Interface mutations in a minibinder against acyl carrier protein

The target was acyl carrier protein from Gammaproteobacteria: MQSIEEKLQSIFSDYTEQDIELVANAQSLDEIGIDSLSIVEIIFDIEEAFDIKIPDESVLQKQGYSFSNYRDILTLVSDLVKQEHENV

The starting design was a 93-residue minibinder: SREERIRELRDEFEDLLEDYLREQGIRVNNRIVGYLVIMAEMVLEARARGEGVPEEIYLRMNRLKRFPSAPNFNSAHVDYIFEQMLRIARELN

In silico complex, binder last:
Amino acid sequence: MQSIEEKLQSIFSDYTEQDIELVANAQSLDEIGIDSLSIVEIIFDIEEAFDIKIPDESVLQKQGYSFSNYRDILTLVSDLVKQEHENV
Amino acid sequence: SREERIRELRDEFEDLLEDYLREQGIRVNNRIVGYLVIMAEMVLEARARGEGVPEEIYLRMNRLKRFPSAPNFNSAHVDYIFEQMLRIARELN
Repeated sequence: MQSIEEKLQSIFSDYTEQDIELVANAQSLDEIGIDSLSIVEIIFDIEEAFDIKIPDESVLQKQGYSFSNYRDILTLVSDLVKQEHENV
Repeated sequence: SREERIRELRDEFEDLLEDYLREQGIRVNNRIVGYLVIMAEMVLEARARGEGVPEEIYLRMNRLKRFPSAPNFNSAHVDYIFEQMLRIARELN
């Protein structure tokens, strides 16, 4: 019974040694040492963990989402998971 | 310069990759293309230092074979792309 945030924190813990408060407050993933390769790996982990598909970045931008920091990613994943429940 | 040559070969790999995906009718997220191009640059940089292919490249290519991100993008395609990455890296002199 892990919450969305608990699963996401677990995923991010494999890619950064920063504590969760620093991760949650960082304005960019670069600030917590997450590079472009790690971002793709995190996306793979999220899609597997939540059984969702994360759209291409251009689609997300048109929908008003950003993928720039932890809070943006948490918002996106939360909305995608809720959409899957509501459409079933 | 060595740096300039690396950029040329990275760009050559990117062009090859995009042409190959188009020829095969494969549609992947732009982030997958960027992922492969960054890995090609890492291989080129390692070769410029006289090193072999970094172990993390093998690990990431193997994960990409298992990732179901596109319906017609399979392990044979990943293997071909990796072969081309290594072939292009050997052009570094």

The site was an acidic, largely helical surface, where target L37, V40, I43 and F44 lay among E41, D45, E47 and E48, beside a loop spanning K53 to D56. The binder met it with helices 2 and 3 and nearby loops. All structures and binding outcomes here were predicted in silico, and none was measured. Each design mutated the best binder so far, called the working design.

The model output for R31D+E56W was impaired binding. R31, in binder helix 2, had formed a salt bridge with target E47, packed against I43 and hydrogen-bonded to the I54 and P55 backbone. Binder E56, in helix 3, had no stable contact. The mutant could not be placed reliably, so charge repulsion at D31 was only a plausible cause.

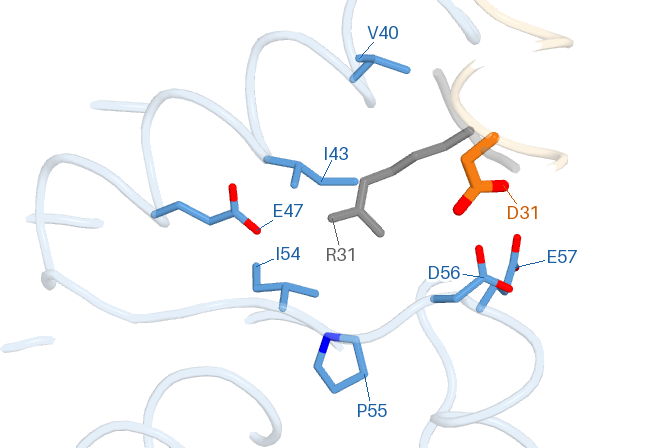
R31D overlaid on the earlier pose near target I43, E47, I54 and P55, with the old side chain gray, the new one orange and target residues blue. In every panel, a dashed line is a polar contact in that particular model; the text follows the consensus of the predictions, so the two can differ.

Our model suggested that N29K+I38D hindered recognition of the target. Binder loop residue N29 had rested against target D56, and I38, in helix 2, against target L37. No dependable pose emerged, and the two effects could not be separated.

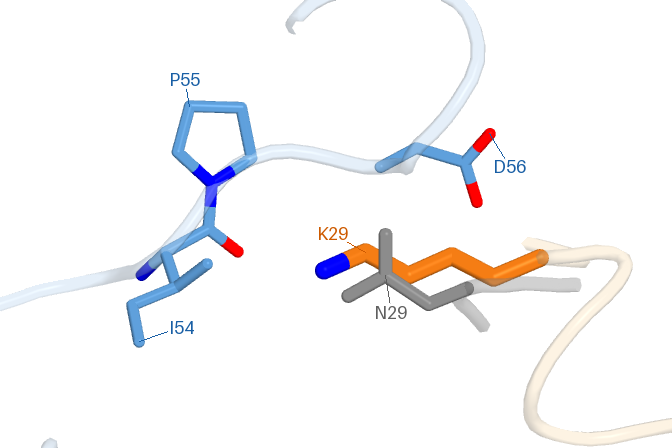
N29K overlaid on the earlier pose, with target I54, P55 and D56.

Grafting N29A onto the working design improved its predicted grip, and the mutation was kept. Alanine still lay against target D56, and binder L64 gained contact with target F44. The smaller side chain may have let the two loops fit together more comfortably.

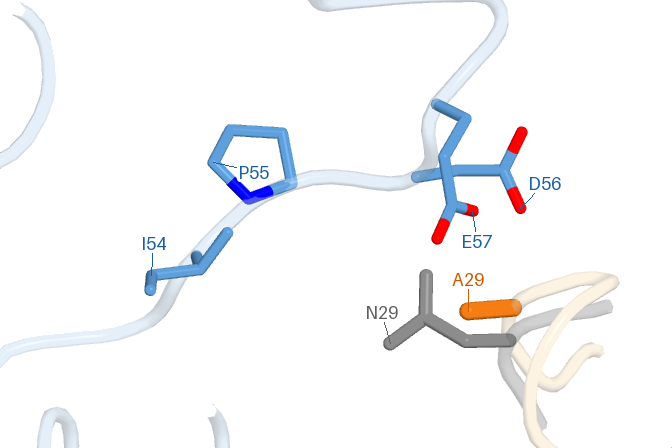
N29A with target I54, P55, D56 and E57.

For I38E, the prediction was greatly reduced binding. The glutamate made no lasting contact, the binder shifted, and target L37 lost its packing with binder positions 38 and 60. A carboxylate was probably a poor replacement for isoleucine beside this nonpolar residue.

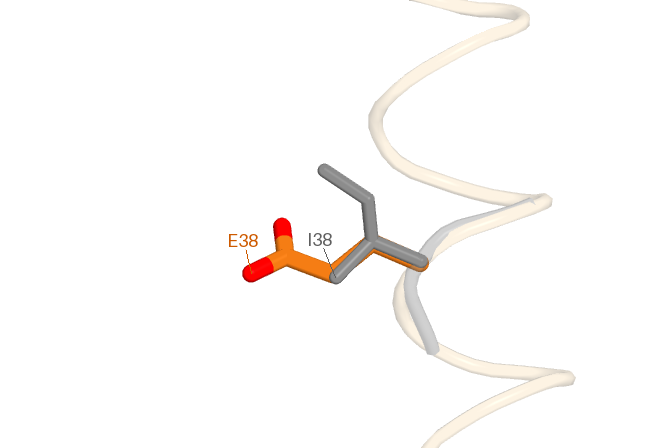
I38E with the old binder overlaid on the new pose and no target residue near enough to draw.

For R60H, the model returned impaired binding. R60, in binder helix 3, had packed against target L37 and formed a salt bridge with E41. Histidine touched and hydrogen-bonded to E41 alone, suggesting that arginine's reach and charge were useful here.

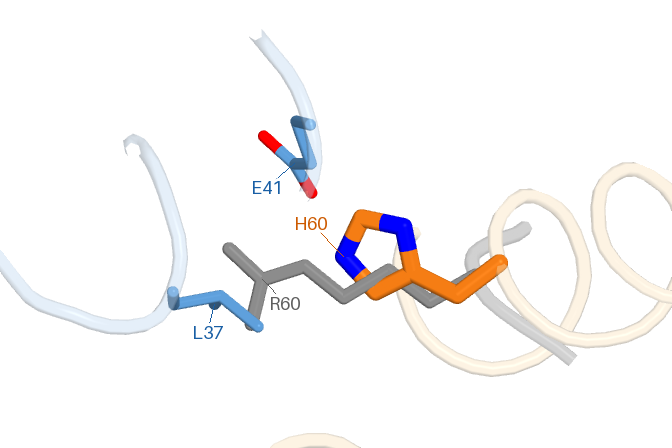
R60H with target L37 and E41.

The model indicated that F67Q had little effect on recognition, and it was not kept. In the working design, this binder loop phenylalanine lay against target E48. Glutamine preserved that contact, touched target F44 and hydrogen-bonded to its backbone, but the additions brought no evident benefit.

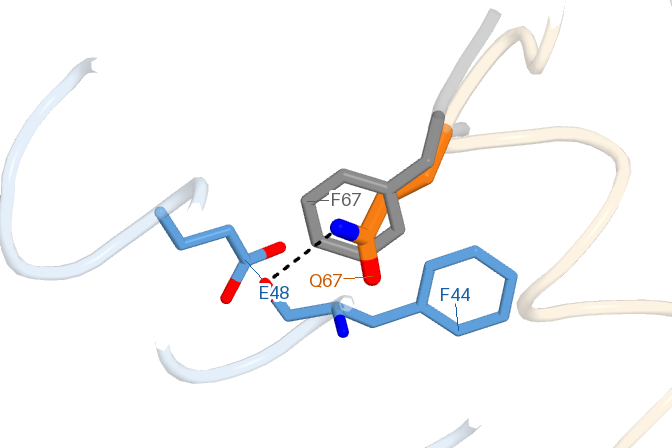
F67Q with target F44 and E48.

Adding I38D+R60H to the working design loosened its modelled grip. Binder D38 exchanged packing against target L37 for a hydrogen bond to S36. Binder H60 touched target L37 and E41, with a hydrogen bond in place of the salt bridge. The new polar contacts apparently did not make up for those lost.

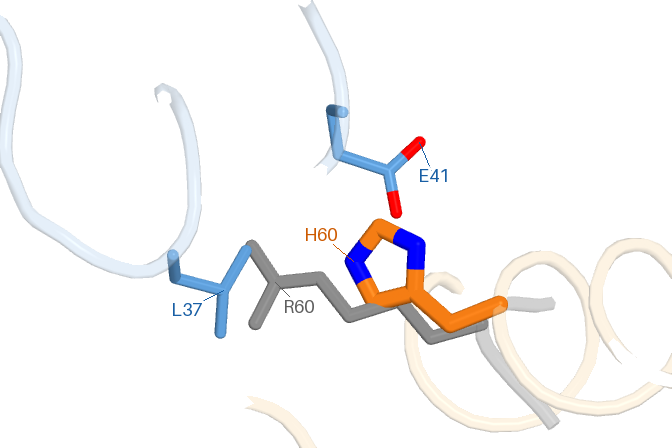
R60H with target L37 and E41.

The prediction for L59R+F67Q was enhanced binding, and both mutations joined N29A in the working design. L59, in binder helix 3, had made no consistent contact, whereas arginine formed a salt bridge with target E41. Binder Q67 lay against target F44 and E48 and hydrogen-bonded to E47. Since F67Q alone had been neutral, the gain probably depended on the added positive charge, by itself or together with the glutamine.

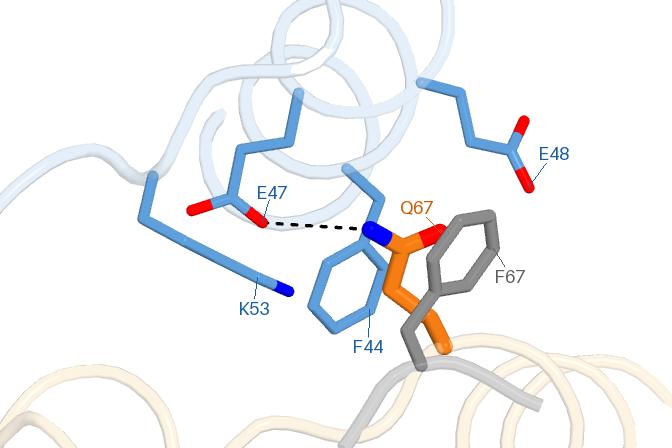
F67Q with target F44, E47, E48 and K53.

Modelling R31F+Q67D gave severely impaired binding. Binder F31 still touched target V40 and I43 but lost the salt bridges to E47 and E57 and the backbone hydrogen bonds to I54 and P55. Binder D67 put a negative charge near target E47, where glutamine had offered a hydrogen bond. Either change could have been costly on so acidic a surface.

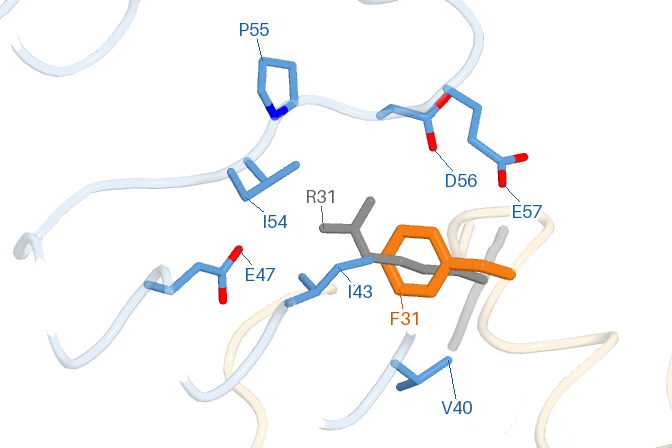
R31F with target V40, I43, E47, I54, P55 and E57.

Our model suggested that A29S strongly hindered recognition. Serine only grazed target D56, and binder R31 lost its salt bridge to target E47. The added hydroxyl may have disturbed the loop that positioned this arginine.

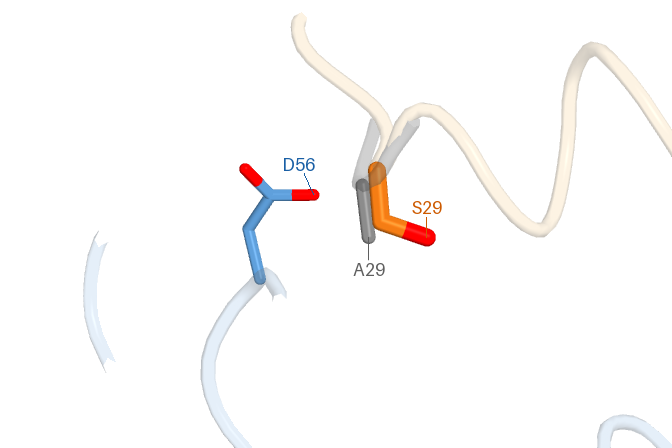
A29S with target D56.

Introducing R31F+R59H weakened the working design's predicted hold. Binder F31 again retained only nonpolar contacts with target V40 and I43, and H59 lost the salt bridge to target E41. Binder Q67 moved its hydrogen bond from target E47 to E48. Removing two positive charges was a likely cause, though their shares were unresolved.

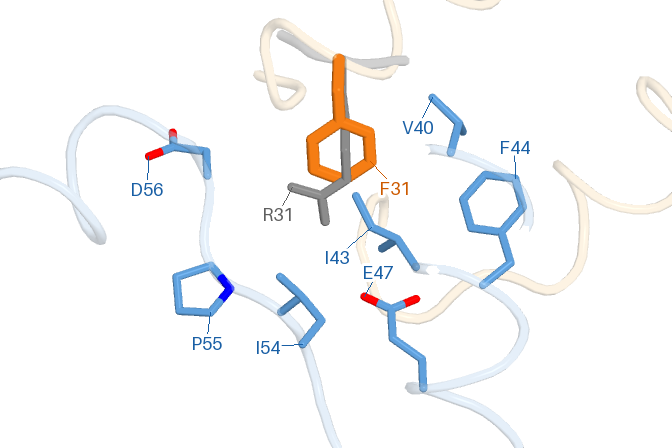
R31F with target V40, I43, F44 and E47.

For A29K+R31Y, the computed result was reduced binding. Binder K29 took over part of the arginine's role, pairing with target E47 and hydrogen-bonding to the I54 backbone, while Y31 lay against target V40 and I43. Compensation appeared incomplete, and binder R60, Q67 and P68 lost their polar links to target E41, E47 and K53, respectively.

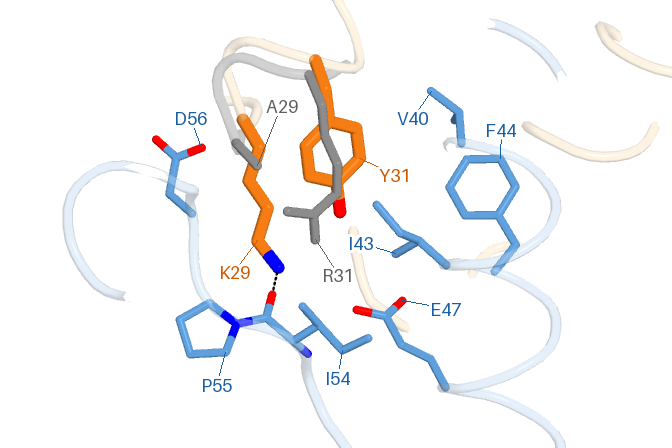
A29K+R31Y with target V40, I43, E47, I54 and D56.

The model output for I32L was sharply impaired binding. Leucine at this helix 2 position still contacted target F44, and binder N30 gained packing against target D56. However, binder Q67 lost its contacts with target F44 and E47, and the binder P68 backbone lost its hydrogen bond to target K53. Isoleucine's branching may have helped seat F44 against the binder loop.

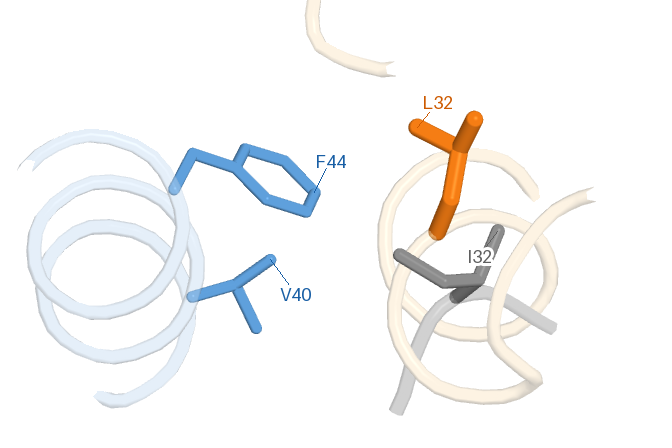
I32L with target V40 and F44.

According to the model, R60H+S69V left recognition about the same, and neither mutation was carried forward from this design. Valine in the binder loop packed against target F44, which serine had scarcely reached. Binder H60 replaced the salt bridge to target E41 with a hydrogen bond, and binder I38 lost contact with target L37. A gain and a loss may have cancelled.

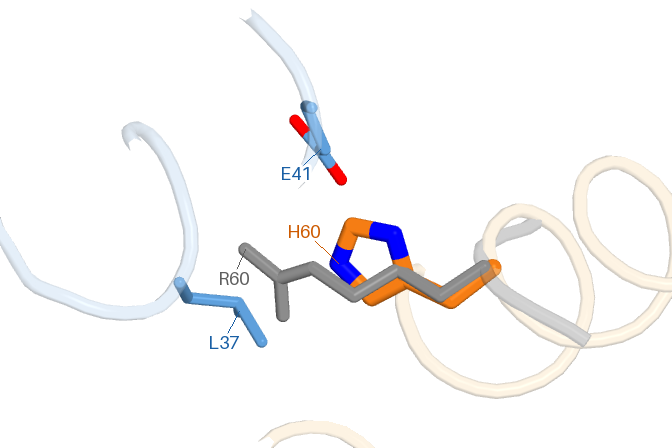
R60H with target L37 and E41.

Placing I32W in the working design greatly loosened its predicted grip. Tryptophan stayed against target F44, binder N30 gained packing with target D56, and binder Q67 moved its hydrogen bond from target E47 to the F44 backbone. As with leucine, the bond between binder P68 and target K53 disappeared, suggesting that position 32 needed a particular shape as well as hydrophobicity.

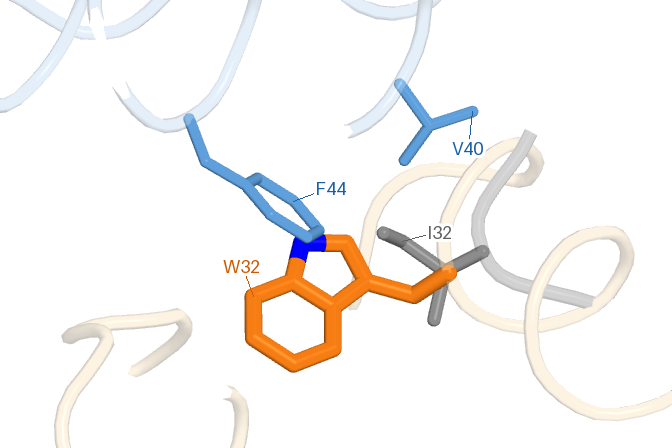
I32W with target V40 and F44.

For S69V alone, the prediction was enhanced binding, and the mutation entered the working design. Valine again packed against target F44, while binder Q67 switched its hydrogen bond from target E47 to E48. Better nonpolar cover of the aromatic ring was the likely benefit, which R60H had apparently masked in the earlier pairing.

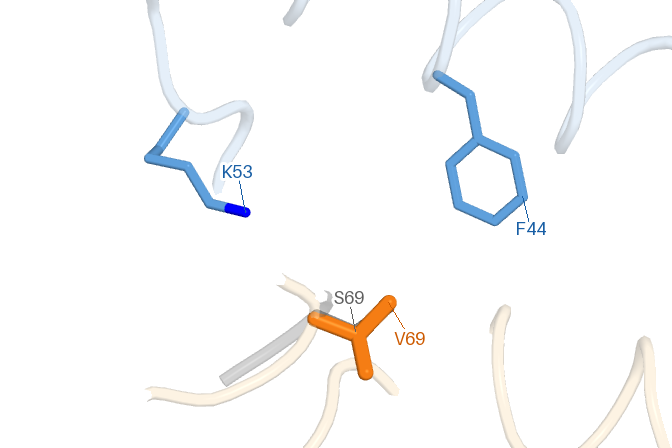
S69V with target F44 and K53.

Modelling N30Y+R31I gave greatly impaired binding. In binder helix 2, position 30 lost its backbone hydrogen bond to target D56, and I31 touched only target V40. Binder A29 and I32 also lost their packing against target D56 and F44. Binder R63 gained a salt bridge to target E41, but this apparently could not offset the lost hold on the target loop.

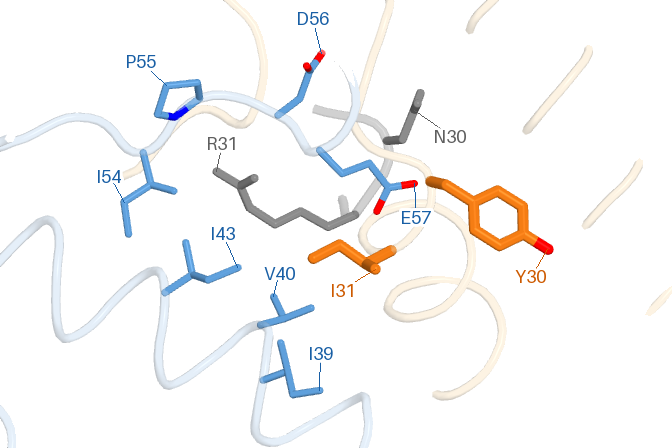
N30Y+R31I with target V40, I43, I54, P55, D56 and E57.

The best design overall was N29A+L59R+F67Q+S69V, which had a confidently modelled interface and was predicted to bind far better than the start.

Its sequence was: SREERIRELRDEFEDLLEDYLREQGIRVANRIVGYLVIMAEMVLEARARGEGVPEEIYRRMNRLKRQPVAPNFNSAHVDYIFEQMLRIARELN

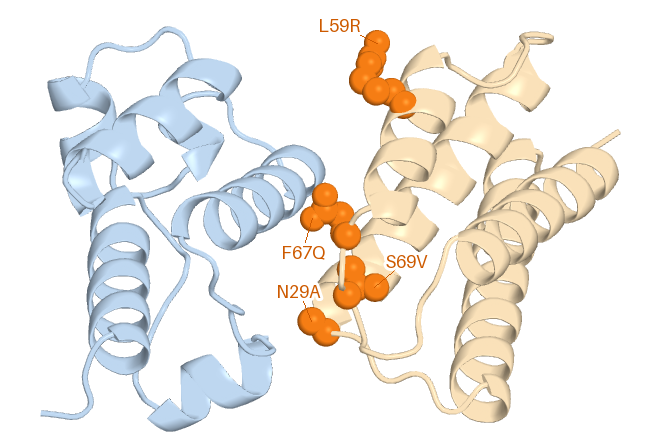
The final complex, with the target pale blue, the binder pale orange and the side chains of N29A+L59R+F67Q+S69V as orange spheres.

Taken together, the predictions favored closely fitted nonpolar packing bordered by positive charge. Binder I32 and V69, both beta-branched, covered target F44, and binder I38 met target L37. Binder Y35, which was never varied, spanned both and hydrogen-bonded to target E41. Arginines served the acidic rim: binder R31 paired with target E47 and E57, R60 with E41, and R63 with D45 and E48. R31 also held the target loop backbone, and every design replacing it fared worse, although each carried a second mutation. Arginine at binder position 59 appeared helpful, but its salt bridge was absent from the final model.

Near the target loop, the predictions favored alanine at binder position 29, alongside backbone hydrogen bonds from binder N30 and P68. Position 67 accepted phenylalanine or glutamine. The modelled changes to avoid were serine at 29, leucine or tryptophan at 32, glutamate at 38 and histidine at 60. Aspartate at 31, 38 or 67 also looked unfavorable, though it was tried only in double mutants.